# Fitting a nanobody to a helical face of a PTS IIA subunit

How does a nanobody grip a helical surface where greasy side chains lie among charged and polar ones? It has to cover the nonpolar patches closely without cutting polar groups off from water or from a hydrogen-bonding partner. The target here is PTS lactose/cellobiose transporter subunit IIA from Collinsella, possibly just one domain of it.

Target sequence: MDKRAQRCLVALAQQQKGYCTMTPDEELQVFKLISTAGTAKSAYMEAIKHAKDGRADKSPALIADGDANFLESHDVHLEMISSAAQGVNAPASLIQVHAEDQLMATEVTKAFARELVDLYRMIDAMQNRIDELEKKVNAA

Starting nanobody: EVQLQASGGGLVQAGGSLRLSCAASRSLLDLLMNGWYRQAPGKQRELVASILITGRTYYPDSVKGRFAISRDNAENTVYLQMNSLKPEDTAVYYCNTATWDFLVFWGQGTQVTVSS

The two are predicted to dock like this:
């Protein structure tokens, strides 16, 4: 995230007028959403990193952990939507908007995690074949 | 990546106080939020305190007025001051942090036991 954008978000939240009117229940939902969606994103990113580093066998458990946390984040998100549908009419705060955009970023990360892990597995297989061929050429 | 080291747990009598520490491996100024969670045996992990980079804090009703979260930017450490402790506060306590792009990192747990 751009450092300028970070400073802008902090300044707006500190003013609290019209942008930061959250109830305690809404604050809890935002923190739960950040925690669960962010844990999912971290797990997906770690799965990709392990695959990149030649440890793709560790990636499926991390993707499963990501999926479990992502499902939990969706349960929290549904509660937030349900509250809005019942006529809770406070304007969304900037931190709620940020949590929403990061939930979408996590969903994108989820969508690519399996594909990138599969890609790195294919690259490893190709590298192994190249290594075997080079051994045969150098032994000849 | 952010590494977190939670410490300060222990055994305390009901009505007592305890301060937990969560040392971060990078500047707290680079982190969006920090939180303290707890998990009692057979229960789900629950949030007990959080603090945003702006300094705004949140507490659920079960601990409001008894627990206080704070940040020490010079020490890169987040604290949880727990006062008027009850046996119901017995749990393993975990700290976490979120970066601005929603990467969340968890510390190891520290046991808090409150005896009658």
């Amino acid at each position: 995230m751009d450092k300028r954008a970070q400073r802008c978000l902090v300044a707006l939240a500190q003013q609290q007028k019209g942008y930061c009117t959250m109830t305690p229940d809404e604050e809890l939902q935002v923190f739960k959403l950040i925690s669960t969606a962010g844990t999912a994103k971290s797990a997906y990113m770690e799965a990709i990193k392990h695959a990149k580093d030649g440890r793709a066998d560790k990636s499926p458990a991390l993707i499963a952990d990501g999926d479990a946390n992502f499902l939990e984040s969706h349960d929290v998100h549904l509660e937030m939507i349900s509250s809005a549908a019942q006529g809770v009419n406070a304007p969304a705060s900037l931190i709620q908007v940020h949590a929403e955009d990061q939930l979408m970023a996590t969903e994108v990360t989820k969508a690519f995690a399996r594909e990138l892990v599969d890609l790195y597995r294919m690259i490893d297989a190709m590298q192994n074949r190249i290594d075997e061929l080079e051994k045969k050429v150098n032994a000849a | 990546e952010v590494q977190l080291q939670a410490s300060g747990g222990g055994l305390v009598q009901a009505g007592g106080s305890l301060r937990l520490s969560c040392a971060a491996s990078r500047s707290l100024l680079d982190l969006l939020m920090n939180g303290w969670y707890r998990q009692a045996p057979g229960k789900q992990r629950e949030l007990v305190a959080s603090i945003l980079i702006t300094g705004r804090t949140y507490y659920p009703d079960s601990v409001k007025g008894r627990f206080a979260i704070s940040r020490d930017n010079a020490e890169n450490t987040v604290y949880l001051q727990m006062n008027s402790l009850k046996p119901e506060d017995t749990a393993v306590y975990y700290c976490n942090t979120a970066t601005w792009d929603f990467l969340v990192f968890w510390g190891q747990g520290t046991q808090v036991t409150v005896s009658s």

Residues are numbered sequentially along each chain, not by an antibody scheme. All structures and outcomes here are predictions from a model, and none has been checked by experiment.

In the starting design, the binder's CDR3 loop lies across the target's Ile34, Lys41, Ser42, His98 and Gln102, while CDR1, CDR2 and the framework gather around the target's Phe31. Each trial makes replacements in the binder and is compared with the best design so far.

## Trial 1

Q: What happens with Asp30Ser in CDR1 and Phe102Leu in CDR3?

A: Predicted binding is weaker. Asp30 has no lasting contact with the target, whereas the Phe102 ring rests against the target's Ile34, Ala37, Ala99 and Gln102. The variant cannot be placed reliably, so its contacts are unknown. Branched leucine may suit that space less well than a flat ring, but either replacement could be responsible.

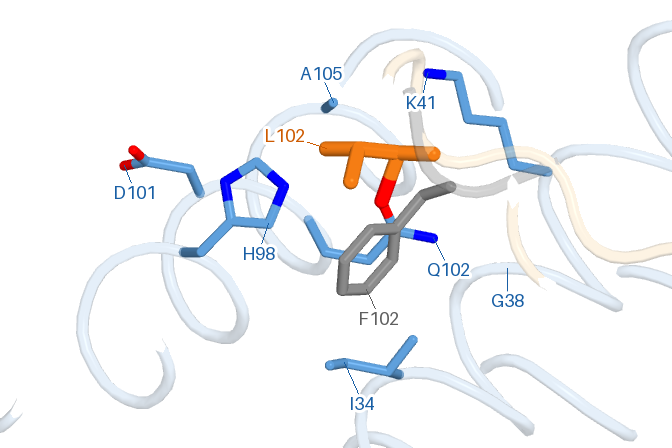
Phe102Leu near the target's Ile34, Gly38 and Gln102, with the old side chain gray, the new one orange and target residues blue. Throughout, dashed lines are the polar contacts of just the one model drawn; the text follows the consensus of the predictions, so the two can differ.

## Trial 2

Q: How do Phe102Ile and Val104Ser, both in CDR3, fare?

A: The pair ranks lower. Val104 originally lies against the target's Gly38 and makes a backbone hydrogen bond to Ser42. Serine gives up that nonpolar cover, while isoleucine puts a branch next to the backbone at 102. Either could unsettle the loop, and the model finds no dependable arrangement to show which does.

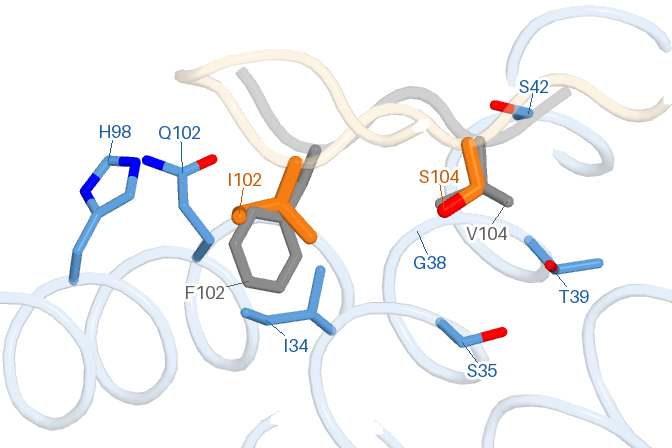
Phe102Ile and Val104Ser beside the target's Ile34, Gly38, Ser42 and Gln102.

## Trial 3

Q: What about Asn96Ser with Phe102Ser, again in CDR3?

A: The modelled interaction gets weaker. Asn96 only grazes the target's Ser35, so the more obvious loss is the ring at 102, exchanged for a small hydroxyl side chain beside the target's Ile34 and Ala99. That explanation is tentative, because two residues change and the variant's position is uncertain.

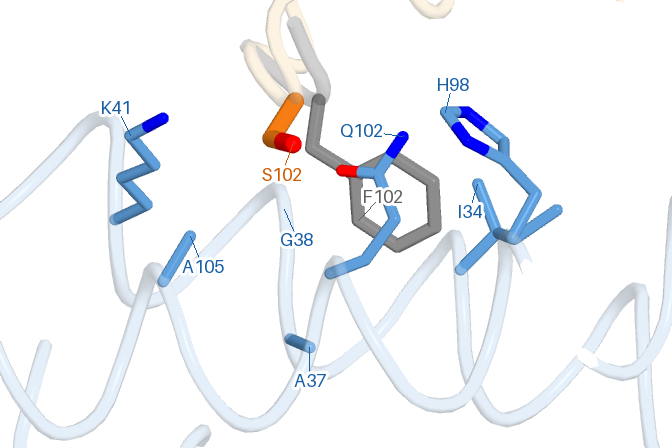
Phe102Ser with the target's Ile34, Ala37 and Gln102.

## Trial 4

Q: What follows from Asp30Glu in CDR1 and Leu103Val in CDR3?

A: Together they are computed to be unfavorable, and the starting design stays. Glutamate keeps the charge at a position with no steady contact. Leu103 leans on the target's Lys41, whose long carbon stem is a useful nonpolar surface. Shorter valine might not reach it, though no trustworthy structure emerges to confirm this.

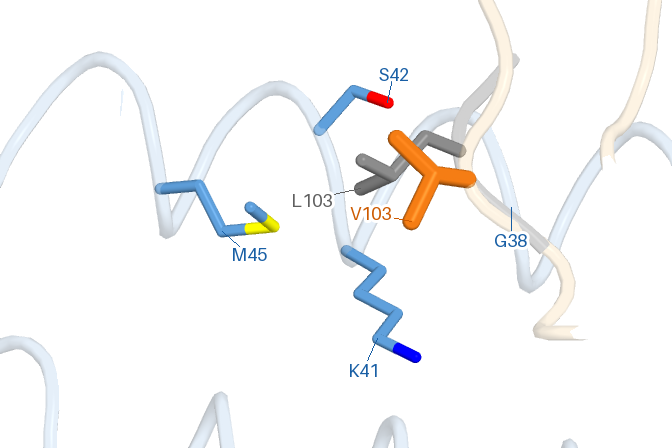
Leu103Val near the target's Lys41, Ser42 and Met45.

## Trial 5

Q: What do Arg56Gly in CDR2 and Ala98Asn in CDR3 do?

A: Predicted binding is stronger, and this becomes the best design so far. Arg56 forms a salt bridge with the target's Glu27, which glycine hardly reaches. Asn98 presses against the target's Ile34, which alanine only brushes.

The whole binder also shifts. Its Leu32 gains the target's His98, its Leu52 gains Val30, and its Thr54 gains Ile95. Meanwhile the binder's Tyr37 loses a hydrogen bond to the target's Ser35, and Trp100 leaves the target's Met1 and Gln6. An exposed salt bridge competes with water and can be worth little, so trading it for a better seat is plausible. This trial cannot divide the credit between the replacements.

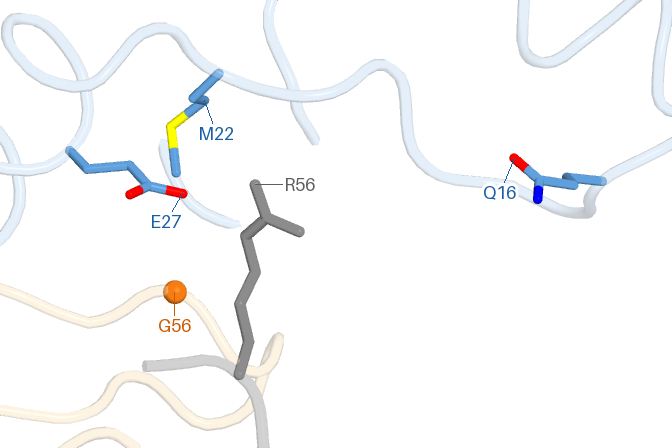
Arg56Gly with the target's Gln16, Met22 and Glu27.

## Trial 6

Q: How does the design respond to Tyr58Phe in CDR2 and Phe102Gly in CDR3?

A: Predicted binding is about the same, and neither is kept. Phe58 touches the target's Leu28 as tyrosine does. Gly102 abandons the ring's packing and only skims the target's Ala37, Gly38, Lys41 and Gln102.

New hydrogen bonds appear, from the binder's Asn98 to the target's Ile34 backbone, and from the backbone of the binder's Thr99 and Trp100 to the target's Gln102. The binder's Leu52 and Thr54 lose the target's Ile95. The new bonds may offset the lost packing, so a ring at 102 is not essential in this setting.

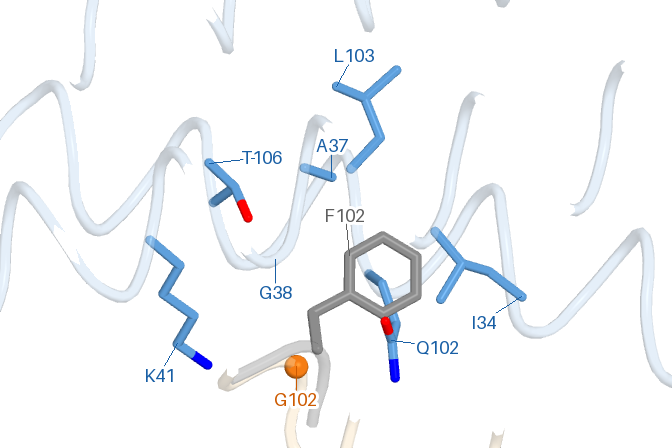
Phe102Gly among the target's Ile34, Ala37, Lys41 and Gln102.

## Trial 7

Q: What is the effect of Ile53Pro and Gly56Leu in CDR2?

A: The variant ranks about level and is set aside. Leu56 settles against the target's Glu27 and Phe31, and the binder's Asn98 gains a hydrogen bond to the target's Ile34 backbone. However, Pro53 loses isoleucine's faint touch on the target's Ile95, the binder's Leu52 leaves Val30 and Ile95, and Thr54 also leaves Ile95. Gains and losses in packing seem to cancel.

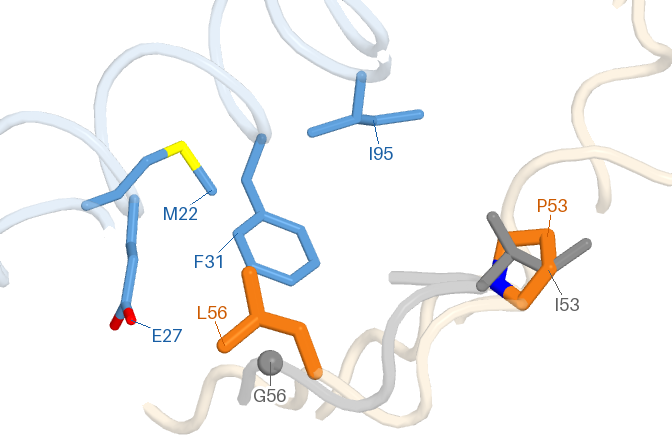
Gly56Leu and Ile53Pro with the target's Met22, Glu27, Phe31 and Ile95.

## Trial 8

Q: What does Ile53Val in CDR2 do alone?

A: The modelled interaction is essentially unchanged, so Ile53 stays. Both side chains are branched and nonpolar, and both just brush the target's Ile95. The binder's Thr54 loses its contact with that residue at no evident cost, suggesting that this edge of the loop contributes little.

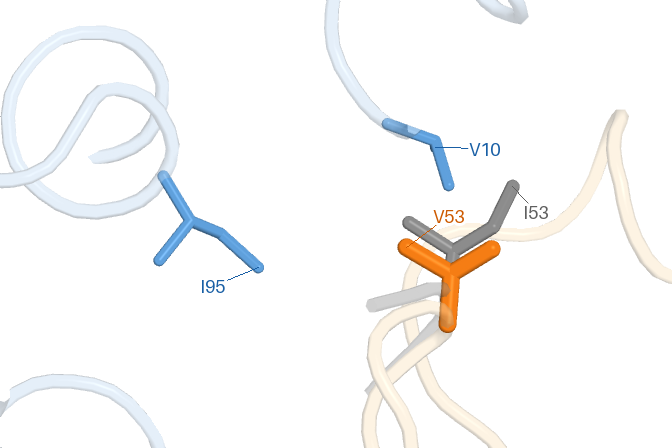
Ile53Val near the target's Val10 and Ile95.

## Trial 9

Q: What comes of Leu32Tyr in CDR1 and Leu52Phe in CDR2?

A: Predicted binding is much weaker. Leu32 nestles against the target's Ile34, Ile95 and His98, and Leu52 against Val30 and Ile95. Rings add bulk and rigidity at both positions, and tyrosine also brings a hydroxyl that needs a partner. Crowding is a reasonable guess, but the variant has no reliable placement to show where.

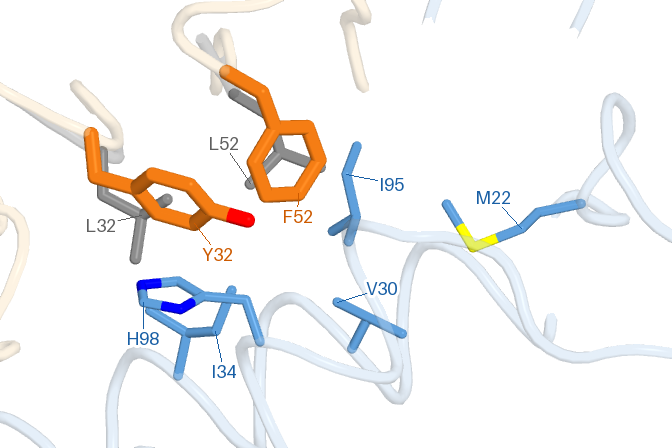
Leu52Phe and Leu32Tyr beside the target's Val30, Ile34, Ile95 and His98.

## Trial 10

Q: What happens with Thr54Ser in CDR2 and Asn98Ala in CDR3?

A: The ranking hardly moves, and the pair is not kept. Ser54 loses threonine's contact with the target's Ile95, and Ala98 retains only a light touch on Ile34. Elsewhere, the binder's Leu52 picks up the target's Glu27, and Val104 picks up Thr39. Since restoring alanine costs nothing obvious here, Arg56Gly probably matters more than Ala98Asn in trial 5.

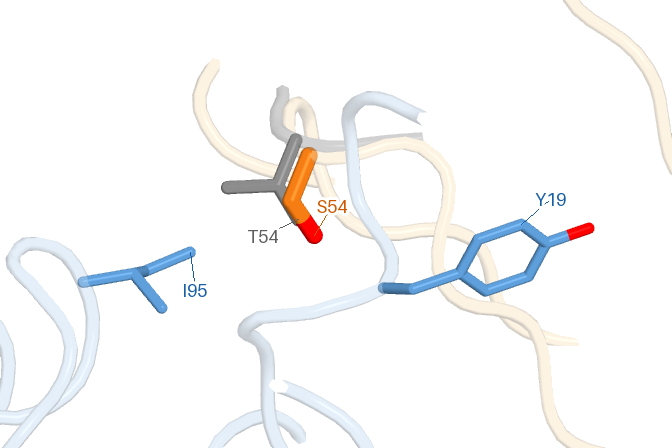
Thr54Ser with the target's Tyr19 and Ile95.

## Trial 11

Q: What does Leu28Ile in CDR1 change?

A: Predicted binding stays much as it is, and the binder keeps Leu28. Neither side chain makes a steady contact with the target. Moving a branch within a nonpolar residue away from the interface would be expected to matter little.

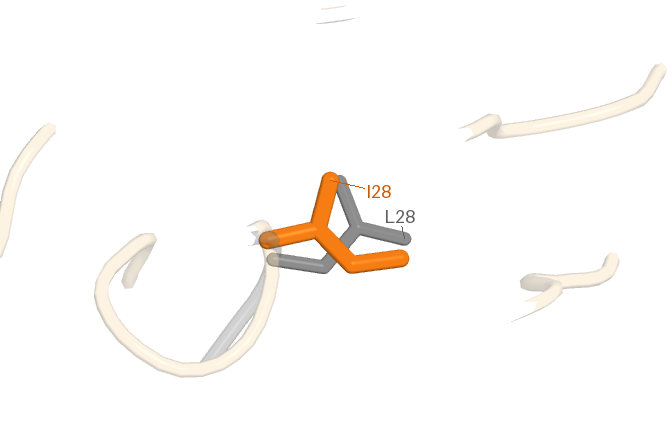
Leu28Ile in the binder, with no target residue close enough to be drawn.

## Trial 12

Q: How do Ile53Val in CDR2 and Phe102Met in CDR3 fare together?

A: They are predicted to stabilize the complex, and both enter the best design so far. Val53 still only grazes the target's Ile95 and is neutral alone in trial 8, which points to methionine. Met102 keeps the ring's contacts with the target's Ile34, Ala99 and Gln102 but gives up Ala37 and Gly38. The gain is therefore not explained by added contacts. An unbranched, flexible side chain may simply fit between the helices with less strain.

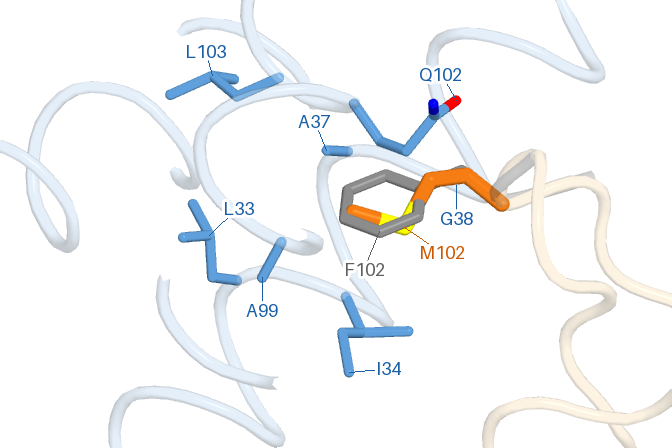
Phe102Met among the target's Ile34, Ala37, Ala99 and Gln102.

## Trial 13

Q: What about Asn98Ser and Leu103Glu in CDR3?

A: The modelled interaction gets far weaker. Asn98 lies against the target's Ile34, and Leu103 against Lys41. Glutamate might seem a natural partner for lysine, but it replaces nonpolar packing with a charge that is costly to pull out of water. As alanine is tolerated at 98, Leu103Glu is the likelier cause. It is not tested alone, however, and the variant cannot be positioned with confidence.

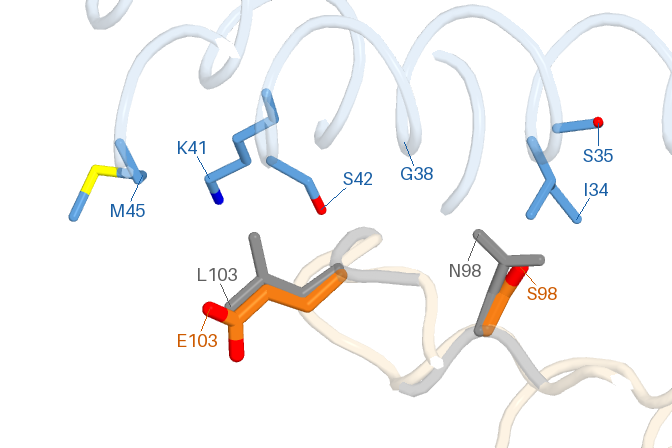
Leu103Glu and Asn98Ser, laid onto the earlier design's pose, near the target's Ile34, Ser35, Lys41 and Ser42.

## Trial 14

Q: What is the effect of Val104Ile in CDR3?

A: This replacement is computed to be unfavorable. The backbone hydrogen bond to the target's Ser42 survives, so the contacts do not explain the decline. The extra carbon may sit awkwardly against the helix. With the serine variant of trial 2 also ranking lower, valine remains the best supported choice.

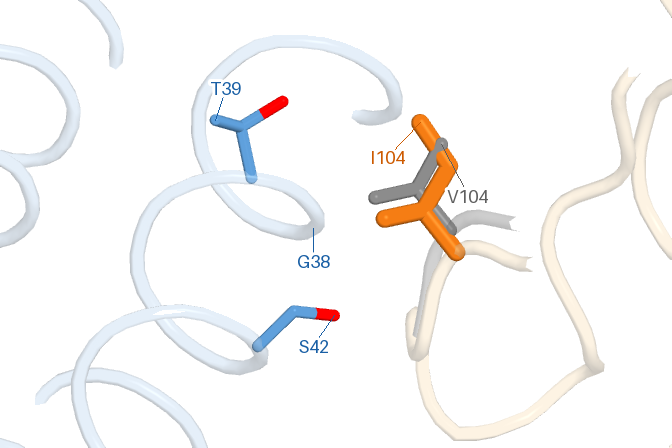
Val104Ile beside the target's Gly38, Thr39 and Ser42.

## Trial 15

Q: How does Asn98Leu in CDR3 turn out?

A: It is predicted to destabilize the complex severely. Asn98 touches the target's Ile34, which might seem to invite a nonpolar partner, yet the leucine variant finds no convincing placement. Alanine and asparagine are both accepted here, so polarity alone is unlikely to be the issue. Leucine's bulkier forked end may not fit, or may distort the loop.

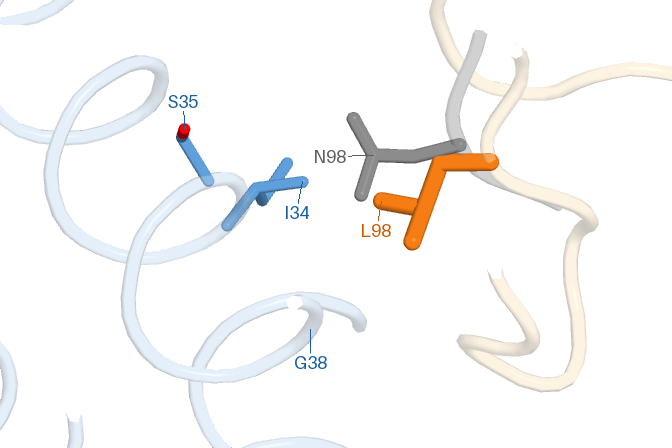
Asn98Leu with the target's Ile34, Ser35 and Gly38.

## Trial 16

Q: What does Tyr58Val in CDR2 do?

A: Predicted binding is stronger, and Val58 joins the best design so far. Tyrosine contacts the target's Leu28, while valine keeps that contact and adds Glu27. A compact side chain may let this part of the binder lie closer to the helix. That reading fits trial 6, where a variant retaining a ring at 58 brings no gain.

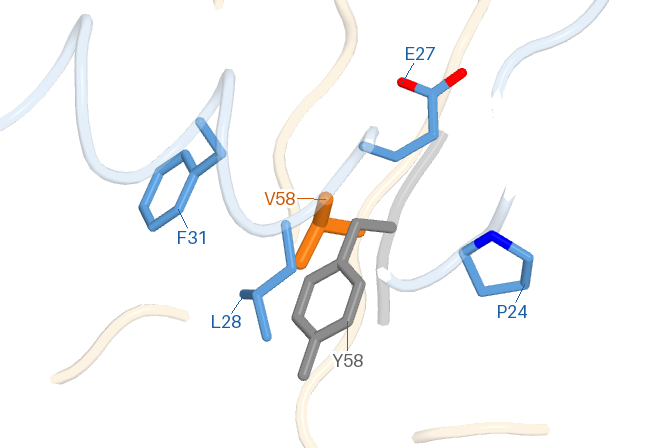
Tyr58Val near the target's Pro24, Glu27, Leu28 and Phe31.

## Trial 17

Q: What happens with Leu52Phe in CDR2 alone?

A: The design ranks about the same, and Leu52 stays. Phenylalanine keeps leucine's contacts with the target's Val30 and Ile95 and spreads onto Met22, Glu27, Phe31 and Ile34. Why the wider contact earns nothing is unclear. The ring is tolerated, though, which makes Leu32Tyr the likelier problem in trial 9, allowing for the replacements adopted since.

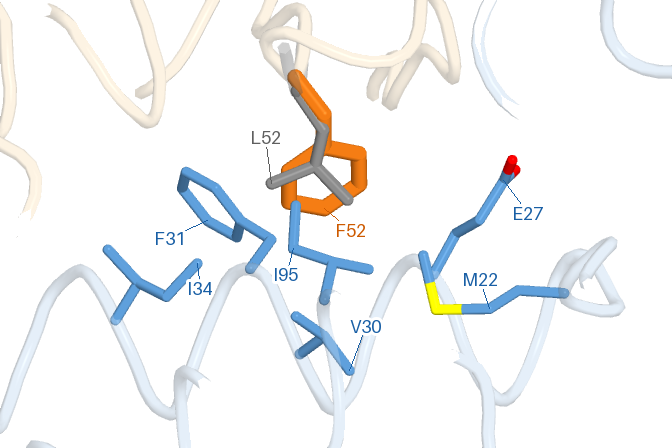
Leu52Phe among the target's Met22, Val30, Phe31, Ile34 and Ile95.

## Trial 18

Q: What does Thr54Ser in CDR2 do by itself?

A: The modelled interaction shows no real change, so Thr54 remains. Both side chains only skim the target's Ile95, and the binder's Leu32 loses its contact with that residue without a clear penalty. As in trial 10, threonine's methyl group appears dispensable.

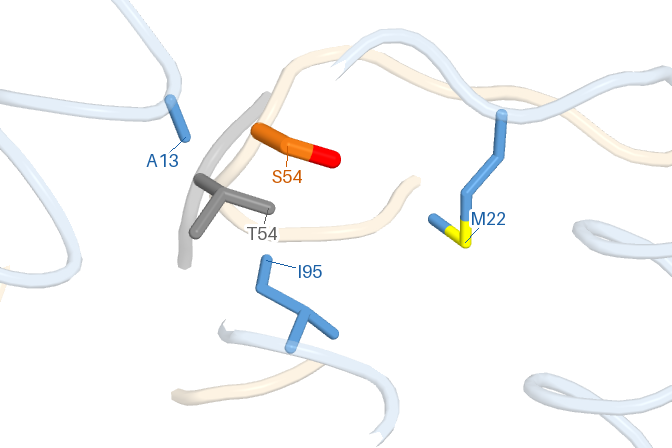
Thr54Ser near the target's Ala13, Met22 and Ile95.

## The final design

The best design overall comes from trial 16 and carries Ile53Val, Arg56Gly, Tyr58Val, Ala98Asn and Phe102Met. It ranks far higher than the start, and its interface is modelled with confidence.

Final nanobody: EVQLQASGGGLVQAGGSLRLSCAASRSLLDLLMNGWYRQAPGKQRELVASILVTGGTVYPDSVKGRFAISRDNAENTVYLQMNSLKPEDTAVYYCNTNTWDMLVFWGQGTQVTVSS

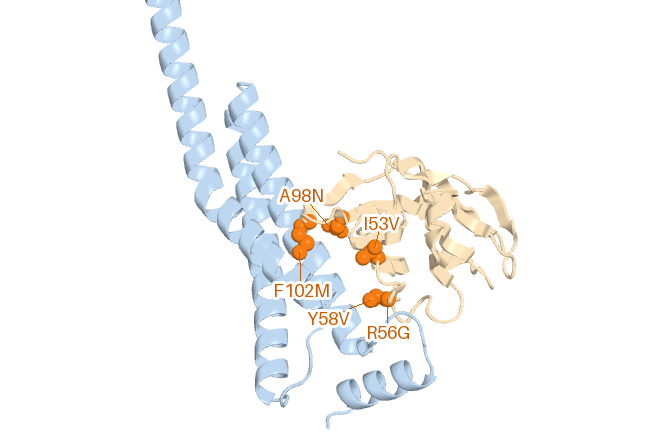
The whole final complex, with the target pale blue, the binder pale orange and the side chains that differ from the start shown as orange spheres.

## What this target wants from a binder

The predictions favor close-fitting nonpolar cover of the target's Val30, Phe31, Ile34 and Ile95. The binder's Leu32 and Leu52 supply part of it, while Met33, Leu47 and Ser50 surround the target's Phe31. Trp100 lies on the target's Ile95 and His98, and the backbone at binder positions 100, 101 and 104 hydrogen-bonds to the target's His98, Lys41 and Ser42 respectively. Several of these residues are never varied, so their importance is inferred from structure alone.

In CDR3, the predictions favor flexible methionine at 102, leucine at 103 against the target's Lys41, valine at 104, and asparagine or alanine at 98. In CDR2, they favor compact valine at 58 and do not require a salt bridge from 56. Binder positions 28, 53 and 54 accept conservative replacements.

The clearest things to avoid are leucine at 98 and isoleucine at 104. Tyrosine at 32, valine or glutamate at 103, and leucine, isoleucine or serine at 102 are suspect, though each is seen only alongside another replacement. On this surface, the predictions reward how a side chain fits more than how much of the target it touches.